# Nanobody edits against Jannaschia acetolactate synthase

Target, acetolactate synthase from Jannaschia (possibly a single domain): MIRVAALLLAVATPVVAQETIPSGQALVLWEVMWERIEGGGTQAVLRFIAPGVAREGGTVGPEAALTDLDWLCATHAVPLSRLPAARADSVVITMMDRPVPRGVTDPDATQYFGLYTIENGECSPEDY

Starting nanobody, numbered sequentially along the chain: QVQLQESGGGLVQPGGSLRLSCAASGSIFMIIGMGWYRQTPGNQRELVATINSFGRIKYADSLKGRFTISRENAENTVYLQMNSLKPEDTAIYYCKYLLILPDGLAPRYWGQGTQVTVSS

Folding the sequences together gives this model.
């Protein structure tokens, strides 16, 4: 009586290179906060340090920065929103060329902001 | 807190014109964009026009050519020039500001609304 054993080989798929931010700039998520806002539930704010947006010495202009904001919403805010304890009604993505504490005005700092809601797992910019 | 002051609504005959204005005051870090919406009873608010901090303008398709949005940056004011008004333009008009507060939050600020009535 001959028994044939089938050997199932698990094929490890190669790790696909992670999609990079459209501008190619370096950035670091510096702060995340959730706060109730007037007239609109809970807002999540994701604050990034992005030296490349600096007015002097930076390589990322306004149009590229706005494109990067959309990418950051899709790559950081959408996954975060899937966690029940982290869900928010709207999202602000902030990029700063240097650390700017909340409530502090720094006229030398460059900041860009993107405002979003998340609908069906996709970022919807409040597009003005 | 931020306050929106709307003005310019009222009663007008068909074919007439009105100019709405909306000024924002209070503690504001940055204005991202400004816009106008309108609402009739039993319906959702609908877009009329928006203008952002880079000068990008959008209009509702049905209103193209009759309405013009503009802004005055020095006074944080947005305008809506409404020409060739029709009875179907009768609605409550709301301004909306998208702005960043000094604490980094971006609440949605709506005006109280101003009535526009186009009598046939």
């Amino acid at each position: 009586m001959i028994r044939v054993a089938a050997l199932l080989l698990a094929v490890a798929t190669p790790v696909v290179a992670q999609e990079t931010i459209p501008s190619g700039q370096a950035l670091v998520l510096w702060e995340v906060m959730w706060e109730r806002i007037e007239g609109g539930g809970t807002q999540a704010v994701l604050r990034f340090i992005a030296p490349g947006v600096a007015r002097e010495g930076g390589t990322v202009g306004p149009e590229a920065a706005l494109t990067d904001l959309d990418w950051l919403c899709a790559t950081h805010a959408v996954p975060l929103s899937r966690l029940p304890a982290a869900r928010a009604d709207s999202v602000v993505i902030t990029m700063m060329d240097r650390p700017v504490p909340r409530g502090v005005t720094d006229p030398d700092a460059t900041q860009y902001f993107g405002l979003y809601t998340i609908e069906n797992g996709e970022c919807s910019p409040e597009d003005y | 807190q931020v306050q929106l002051q709307e003005s310019g609504g009222g009663l007008v005959q068909p074919g007439g014109s009105l100019r709405l204005s909306c000024a924002a005051s209070g503690s504001i870090f940055m204005i991202i964009g400004m816009g106008w919406y309108r609402q009739t009873p039993g319906n959702q608010r609908e877009l009329v026009a928006t203008i952002n901090s880079f000068g990008r303008i959008k209009y509702a398709d049905s209103l193209k050519g009759r309405f013009t949005i503009s802004r005055e940056n020095a006074e944080n004011t947005v305008y809506l020039q409404m020409n060739s008004l029709k009875p179907e333009d009768t609605a409550i008009y709301y301004c909306k500001y998208l702005l960043i507060l000094p604490d980094g939050l971006a609440p949605r600020y709506w005006g109280q609304g101003t009535q526009v009535t186009v009598s046939s």

All structures and binding effects reported here, however plausible, were computed rather than measured.

## Round 1: S53R and D103N

Together, S53R in CDR2 and D103N in CDR3 were predicted to enhance affinity. The starting nanobody had no reliable pose, whereas the variant placed Arg53 lightly against target Leu66 and Phe113 and hydrogen-bonded the backbone of Asn103 to target Arg102. Neither edit could be credited alone, and both entered the baseline.

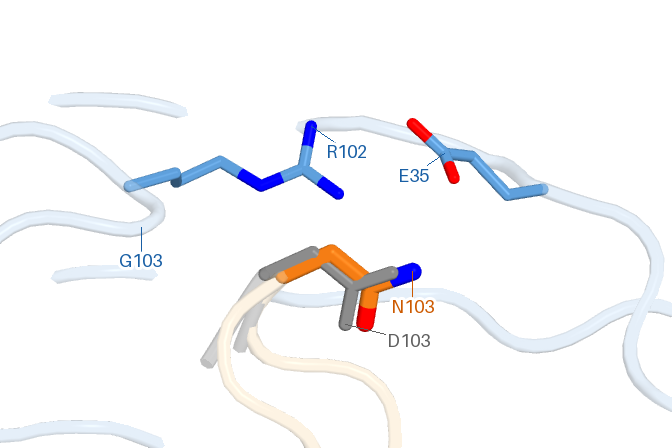
D103N near target Glu35, Arg102 and Gly103, with the old side chain gray, the new one orange and target residues blue. Only one of the repeated predictions is pictured each time, with dashes for its possible hydrogen bonds; the text counts only contacts that most of the models share.

## Round 2: A106K

Relative to the baseline, A106K in CDR3 was predicted to bind far worse. Ala106 had packed against target Leu115 while its backbone hydrogen-bonded to target Gln43. With lysine, no dependable pose emerged, suggesting too little room for a long side chain against these strands. Alanine was retained.

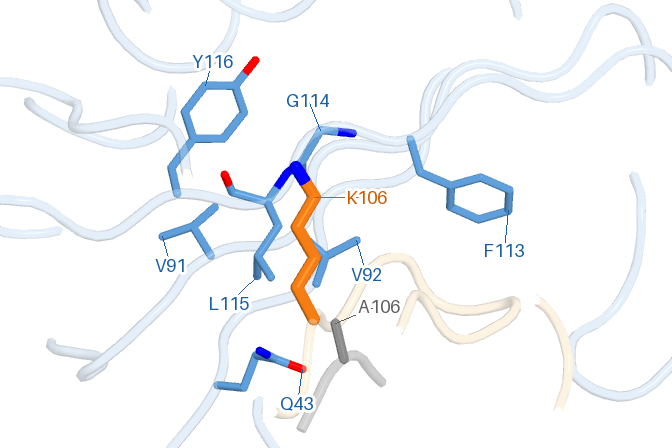
A106K laid onto the earlier pose, near target Gln43, Val92 and Leu115.

## Round 3: P102L

In the modelled complex, P102L in CDR3 was an affinity-enhancing change. Pro102 had only grazed the target loop at Arg102 and Gly103. Leu102 formed a backbone-to-backbone hydrogen bond with that glycine, plausibly helped by the amide hydrogen and flexibility that proline lacks. Binder Arg53 also gained a hydrogen bond to the backbone of target Phe113. The edit joined the baseline.

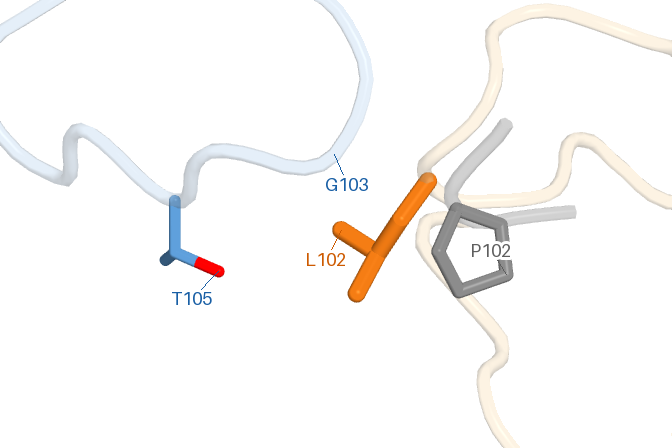
P102L beside target Gly103 and Thr105.

## Round 4: R108G

The predicted effect of R108G in CDR3 on binding was negative. Arg108 had formed a salt bridge with target Glu126, whereas glycine made no lasting contact, and binder Arg53 lost its bond to target Phe113. Removing the charge pair was a likely cause, and arginine stayed.

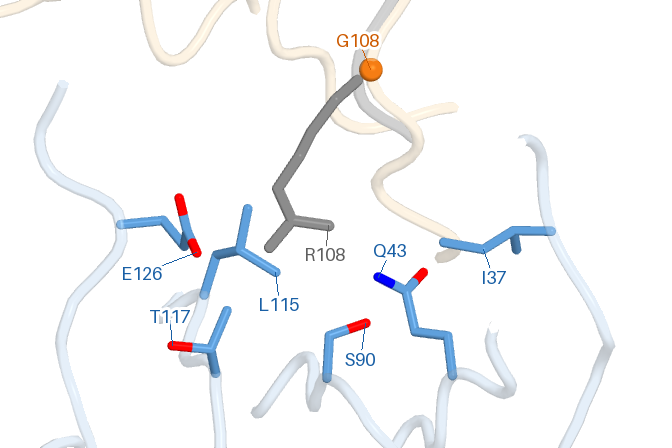
R108G near target Leu115, Thr117 and Glu126.

## Round 5: Y109L

With Y109L in CDR3, the variant was expected to roughly match the baseline. Leucine packed against target Glu38 as tyrosine had, so the ring and hydroxyl appeared dispensable. The bond from binder Arg53 to target Phe113 disappeared here too, indicating that its loss need not carry a clear penalty. The edit was not adopted.

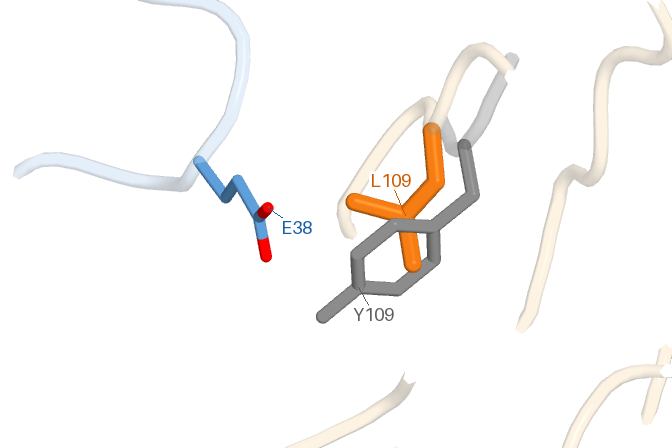
Y109L beside target Glu38.

## Round 6: I100Y

I100Y in CDR3 made the nanobody bind far worse in the prediction. Ile100 had packed on target Phe113, and the tyrosine variant could not be placed with confidence. A compact aliphatic group probably fitted against this ring better than a larger one with a polar tip. Isoleucine was kept.

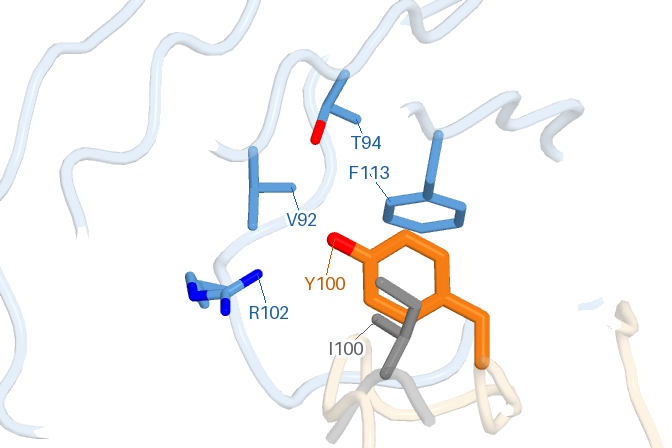
I100Y near target Val92, Thr94, Arg102 and Phe113.

## Round 7: A106M

A106M in CDR3 was predicted to reduce affinity sharply. The pose in which Ala106 met target Gln43 and Leu115 gave way to an uncertain one. Since uncharged methionine fared as poorly as lysine, size was a likelier obstacle than charge. The baseline was unchanged.

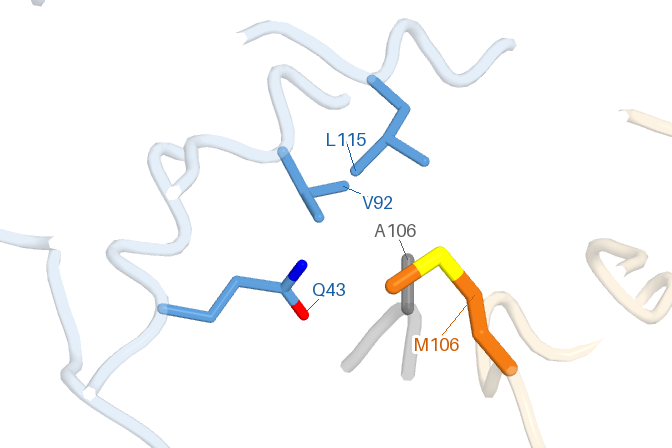
A106M near target Gln43, Val92 and Leu115.

## Round 8: N103L

Compared with the baseline, N103L in CDR3 was expected to bind much more weakly. Asn103 by now only brushed target Met33, Arg102 and Gly103, yet leucine left no credible pose. Such light contacts did not explain the drop, although asparagine may have supported the shape of the loop. It was retained.

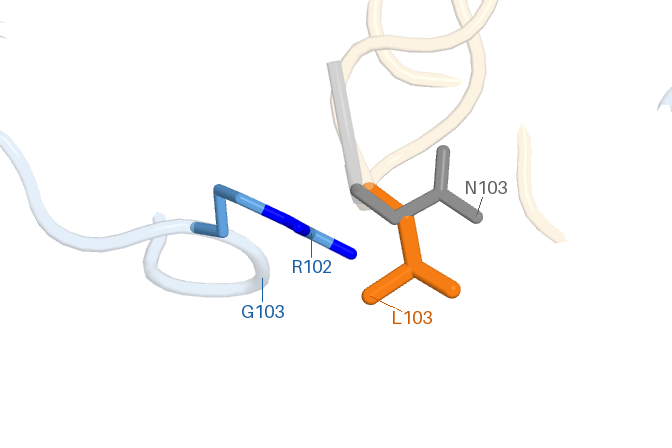
N103L beside target Arg102 and Gly103.

## Round 9: R108K

For the computed complex, R108K in CDR3 was an affinity-reducing change. Lysine preserved the salt bridge with target Glu126, but contacts lapsed elsewhere: the hydrogen bonds from binder Asn52 and Arg53 to the backbones of target Asp127 and Phe113, and the packing of binder Lys96 on target Tyr128. The shorter side chain may have shifted this baseline's fit, and the edit was dropped.

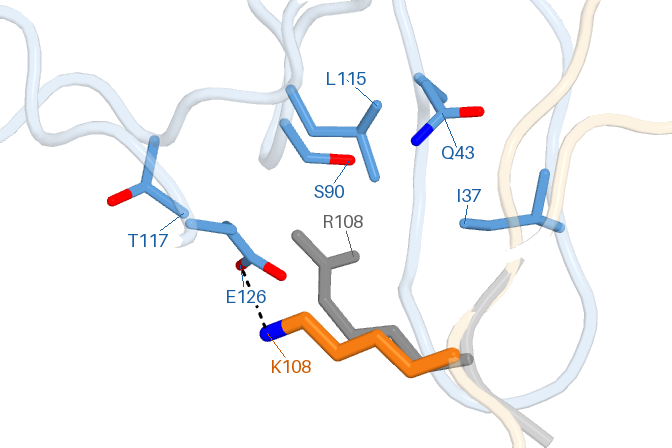
R108K near target Gln43, Thr117 and Glu126.

## Round 10: F54I and Y109Q

The combined effect of F54I in CDR2 and Y109Q in CDR3 on predicted binding was strongly negative. Phe54 had packed on target Leu66, in a helix, and Tyr109 on target Glu38; the variant had no reliable pose. Either edit could have removed useful packing, and the earlier tolerance of leucine at 109 did not clear the more polar glutamine. Neither was kept.

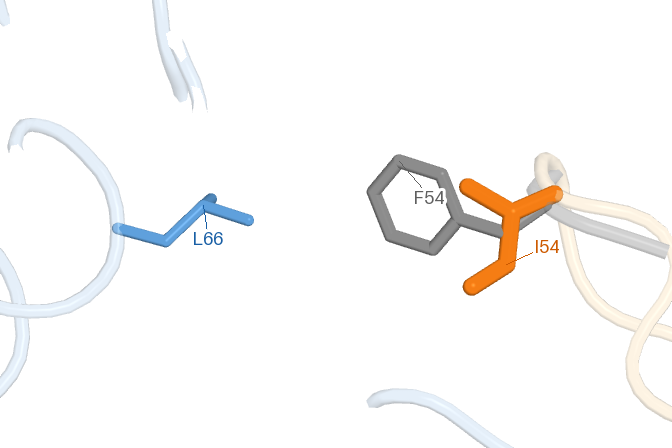
F54I laid onto the earlier pose, beside target Leu66.

## Round 11: L102N

With L102N in CDR3, the baseline remained the better predicted binder. Asparagine kept the backbone-to-backbone bond with target Gly103, but binder Asn52 and Arg53 lost their bonds to the backbones of target Asp127 and Phe113. An available backbone amide thus seemed insufficient, and leucine's nonpolar side chain may have helped seat the loop. Leucine stayed.

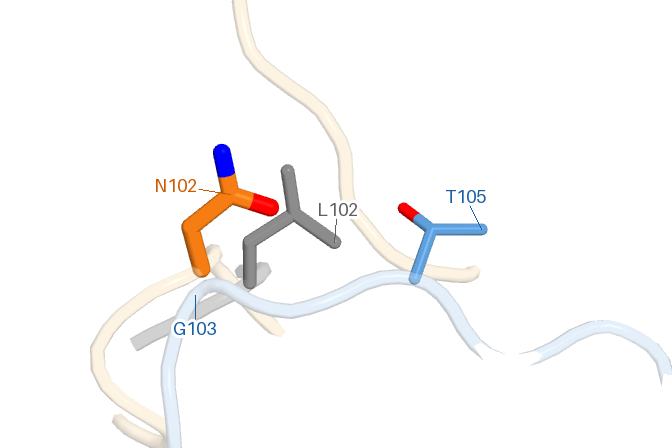
L102N beside target Gly103 and Thr105.

## Round 12: F29W

In the model, F29W in CDR1 made the nanobody bind worse. Phe29 had packed on target Phe113, and tryptophan reached target Gln111 as well. However, binder Arg53 lost its bond to target Phe113, and binder Arg56 its salt bridge with target Asp127. The larger ring may have displaced CDR2, and it was not carried forward.

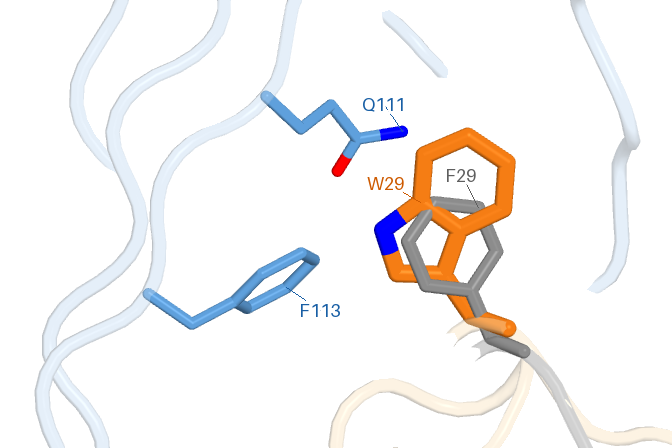
F29W against target Gln111 and Phe113.

## Round 13: T50Y

T50Y in CDR2 was predicted to enhance affinity. Both residues packed on Tyr128, the last residue of the target sequence, but tyrosine probably offered that ring a broader surface. Binder Asn52 exchanged its hydrogen bond to the backbone of target Asp127 for packing on the same residue, and binder Lys96 lost contact with target Tyr128. The variant became the baseline.

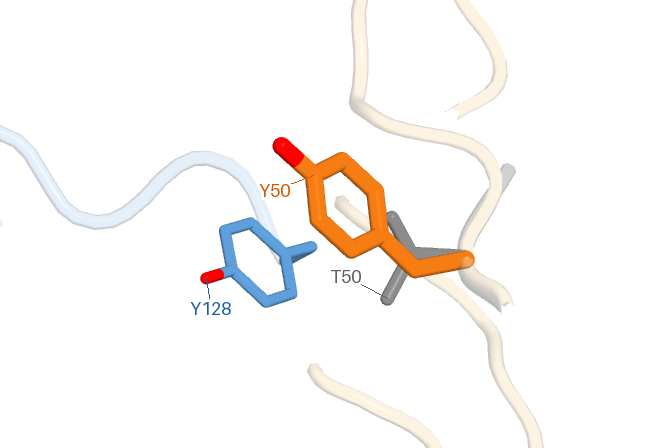
T50Y against target Tyr128.

## Round 14: R53S

Against the new baseline, the reversion R53S in CDR2 was predicted to bind far worse. Arg53 had hydrogen-bonded to the backbone of target Phe113, packed on target Asp127 and shared a backbone-to-backbone bond with that aspartate. Serine held no stable contact, probably being too short to span these sites. Target Tyr128 gained hydrogen bonds with the backbones of binder Gly35 and Trp36 and packing with binder Tyr37, suggesting a shifted pose. Arginine was retained.

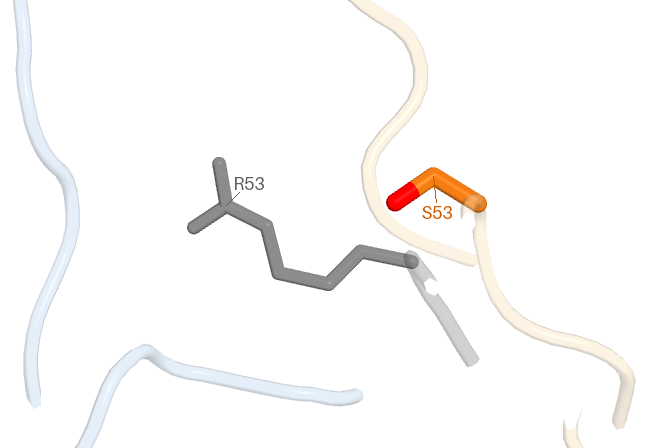
R53S with the old binder laid onto the new pose, where no target residue is close enough to be drawn.

## Round 15: R108K

In the modelled complex containing binder Tyr50, R108K in CDR3 was an affinity-neutral change. Lysine again kept the salt bridge with target Glu126, this time without losses elsewhere. Two of the contacts it had cost in round 9 were already absent, which may explain the difference. Arginine remained in the baseline.

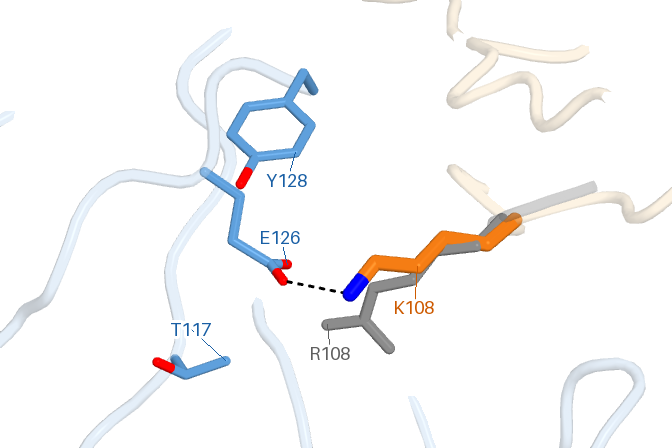
R108K near target Thr117, Glu126 and Tyr128.

## Round 16: I57L

The computed effect of I57L in CDR2 on binding was negative. Neither residue consistently touched the target, and the variant even gained packing of binder Tyr37 on target Tyr128 and of binder Leu102 on target Gly103. The contacts did not account for the result, and the edit was discarded.

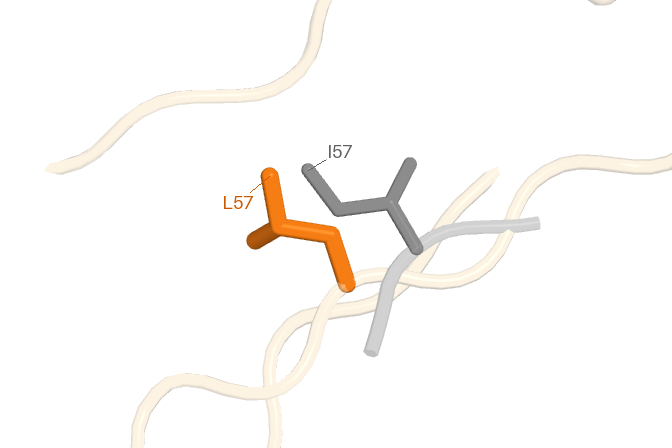
I57L, with no target residue close enough to be drawn.

## Round 17: M30D and I32L

With M30D and I32L in CDR1, the baseline was expected to be by far the better binder. Met30 had packed on target Phe113, whereas aspartate made no persistent contact. Position 32 switched partners from target Asp127 to target Leu115. A carboxylate would be a poor substitute for methionine against an aromatic ring, but the two effects were not separated. Both edits were dropped.

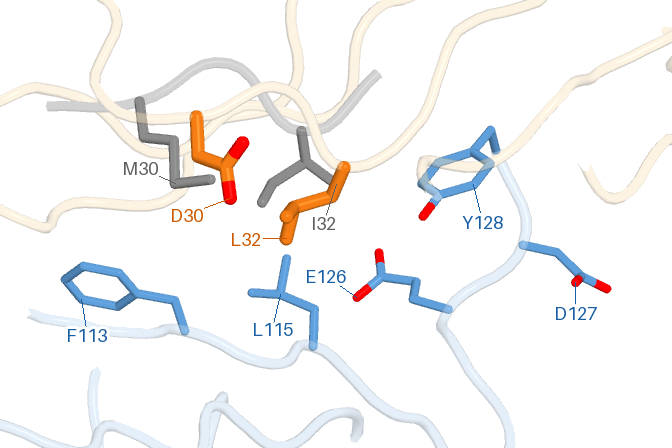
M30D and I32L near target Phe113, Leu115 and Asp127.

## Round 18: L105F

L105F in CDR3 left the nanobody's predicted binding about the same. Leu105 had packed on target Met33, Glu35 and Ile37, and phenylalanine extended this to target Trp34, Gln43 and Val45. The strand surface apparently accommodated a larger hydrophobic group without rewarding it. Leucine was kept.

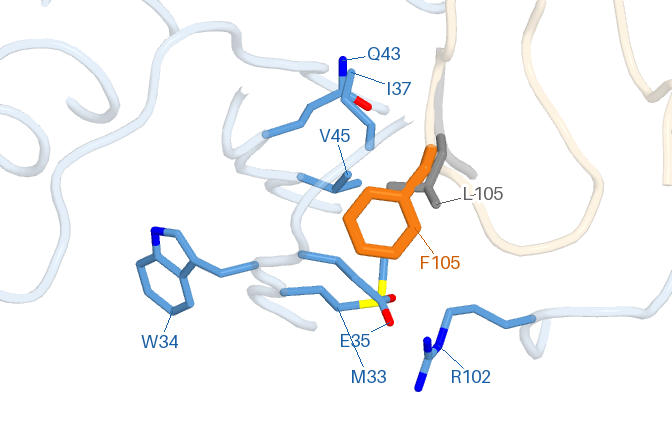
L105F against target Met33, Trp34, Glu35, Ile37, Gln43 and Val45.

## Final design

The best design carried T50Y, S53R, P102L and D103N. It was predicted to bind far better than the starting nanobody, with moderate confidence in the modelled interface.

Final sequence: QVQLQESGGGLVQPGGSLRLSCAASGSIFMIIGMGWYRQTPGNQRELVAYINRFGRIKYADSLKGRFTISRENAENTVYLQMNSLKPEDTAIYYCKYLLILLNGLAPRYWGQGTQVTVSS

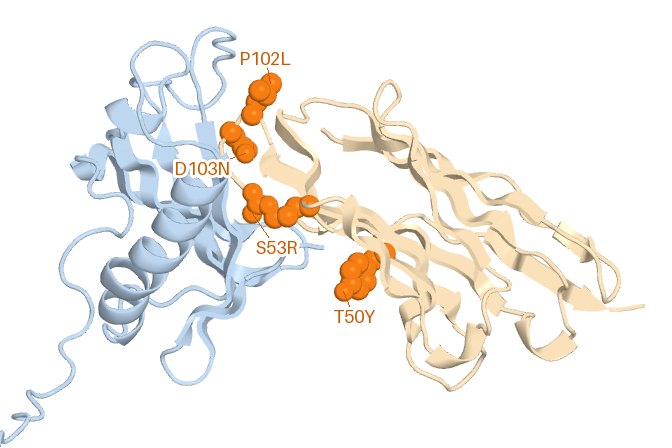
The whole final complex, with the target pale blue, the binder pale orange and side chains that differ from the start as orange spheres.

## What the predictions favored

On the target's strands, the predictions favored hydrophobic side chains of the right size. Binder Phe29, Met30 and Ile100 gathered on target Phe113, and larger residues at 29 or 100 were penalized. Binder position 106 needed to stay small beside target Gln43 and Leu115, while position 105 accepted leucine or phenylalanine over target Met33, Glu35 and Ile37. Binder Phe54 covered target Leu66, though its contribution was never isolated.

At the target's C-terminal end, the predictions favored tyrosine at binder position 50 against Tyr128, arginine at 53 linking Asp127 to the backbone of Phe113, and a positive charge at 108 for Glu126, with arginine the more dependable choice. Binder Ile32, Asn52 and Leu98 added packing there. Beside the target loop at Arg102 and Gly103, leucine was preferred to proline or asparagine at binder position 102, and asparagine to leucine at 103.

The changes to avoid were added bulk at binder positions 29, 100 and 106, loss of the long basic side chains at 53 and 108, leucine at 57 or 103, and the paired edits F54I with Y109Q and M30D with I32L. Extra contacts alone did not ensure better predicted binding.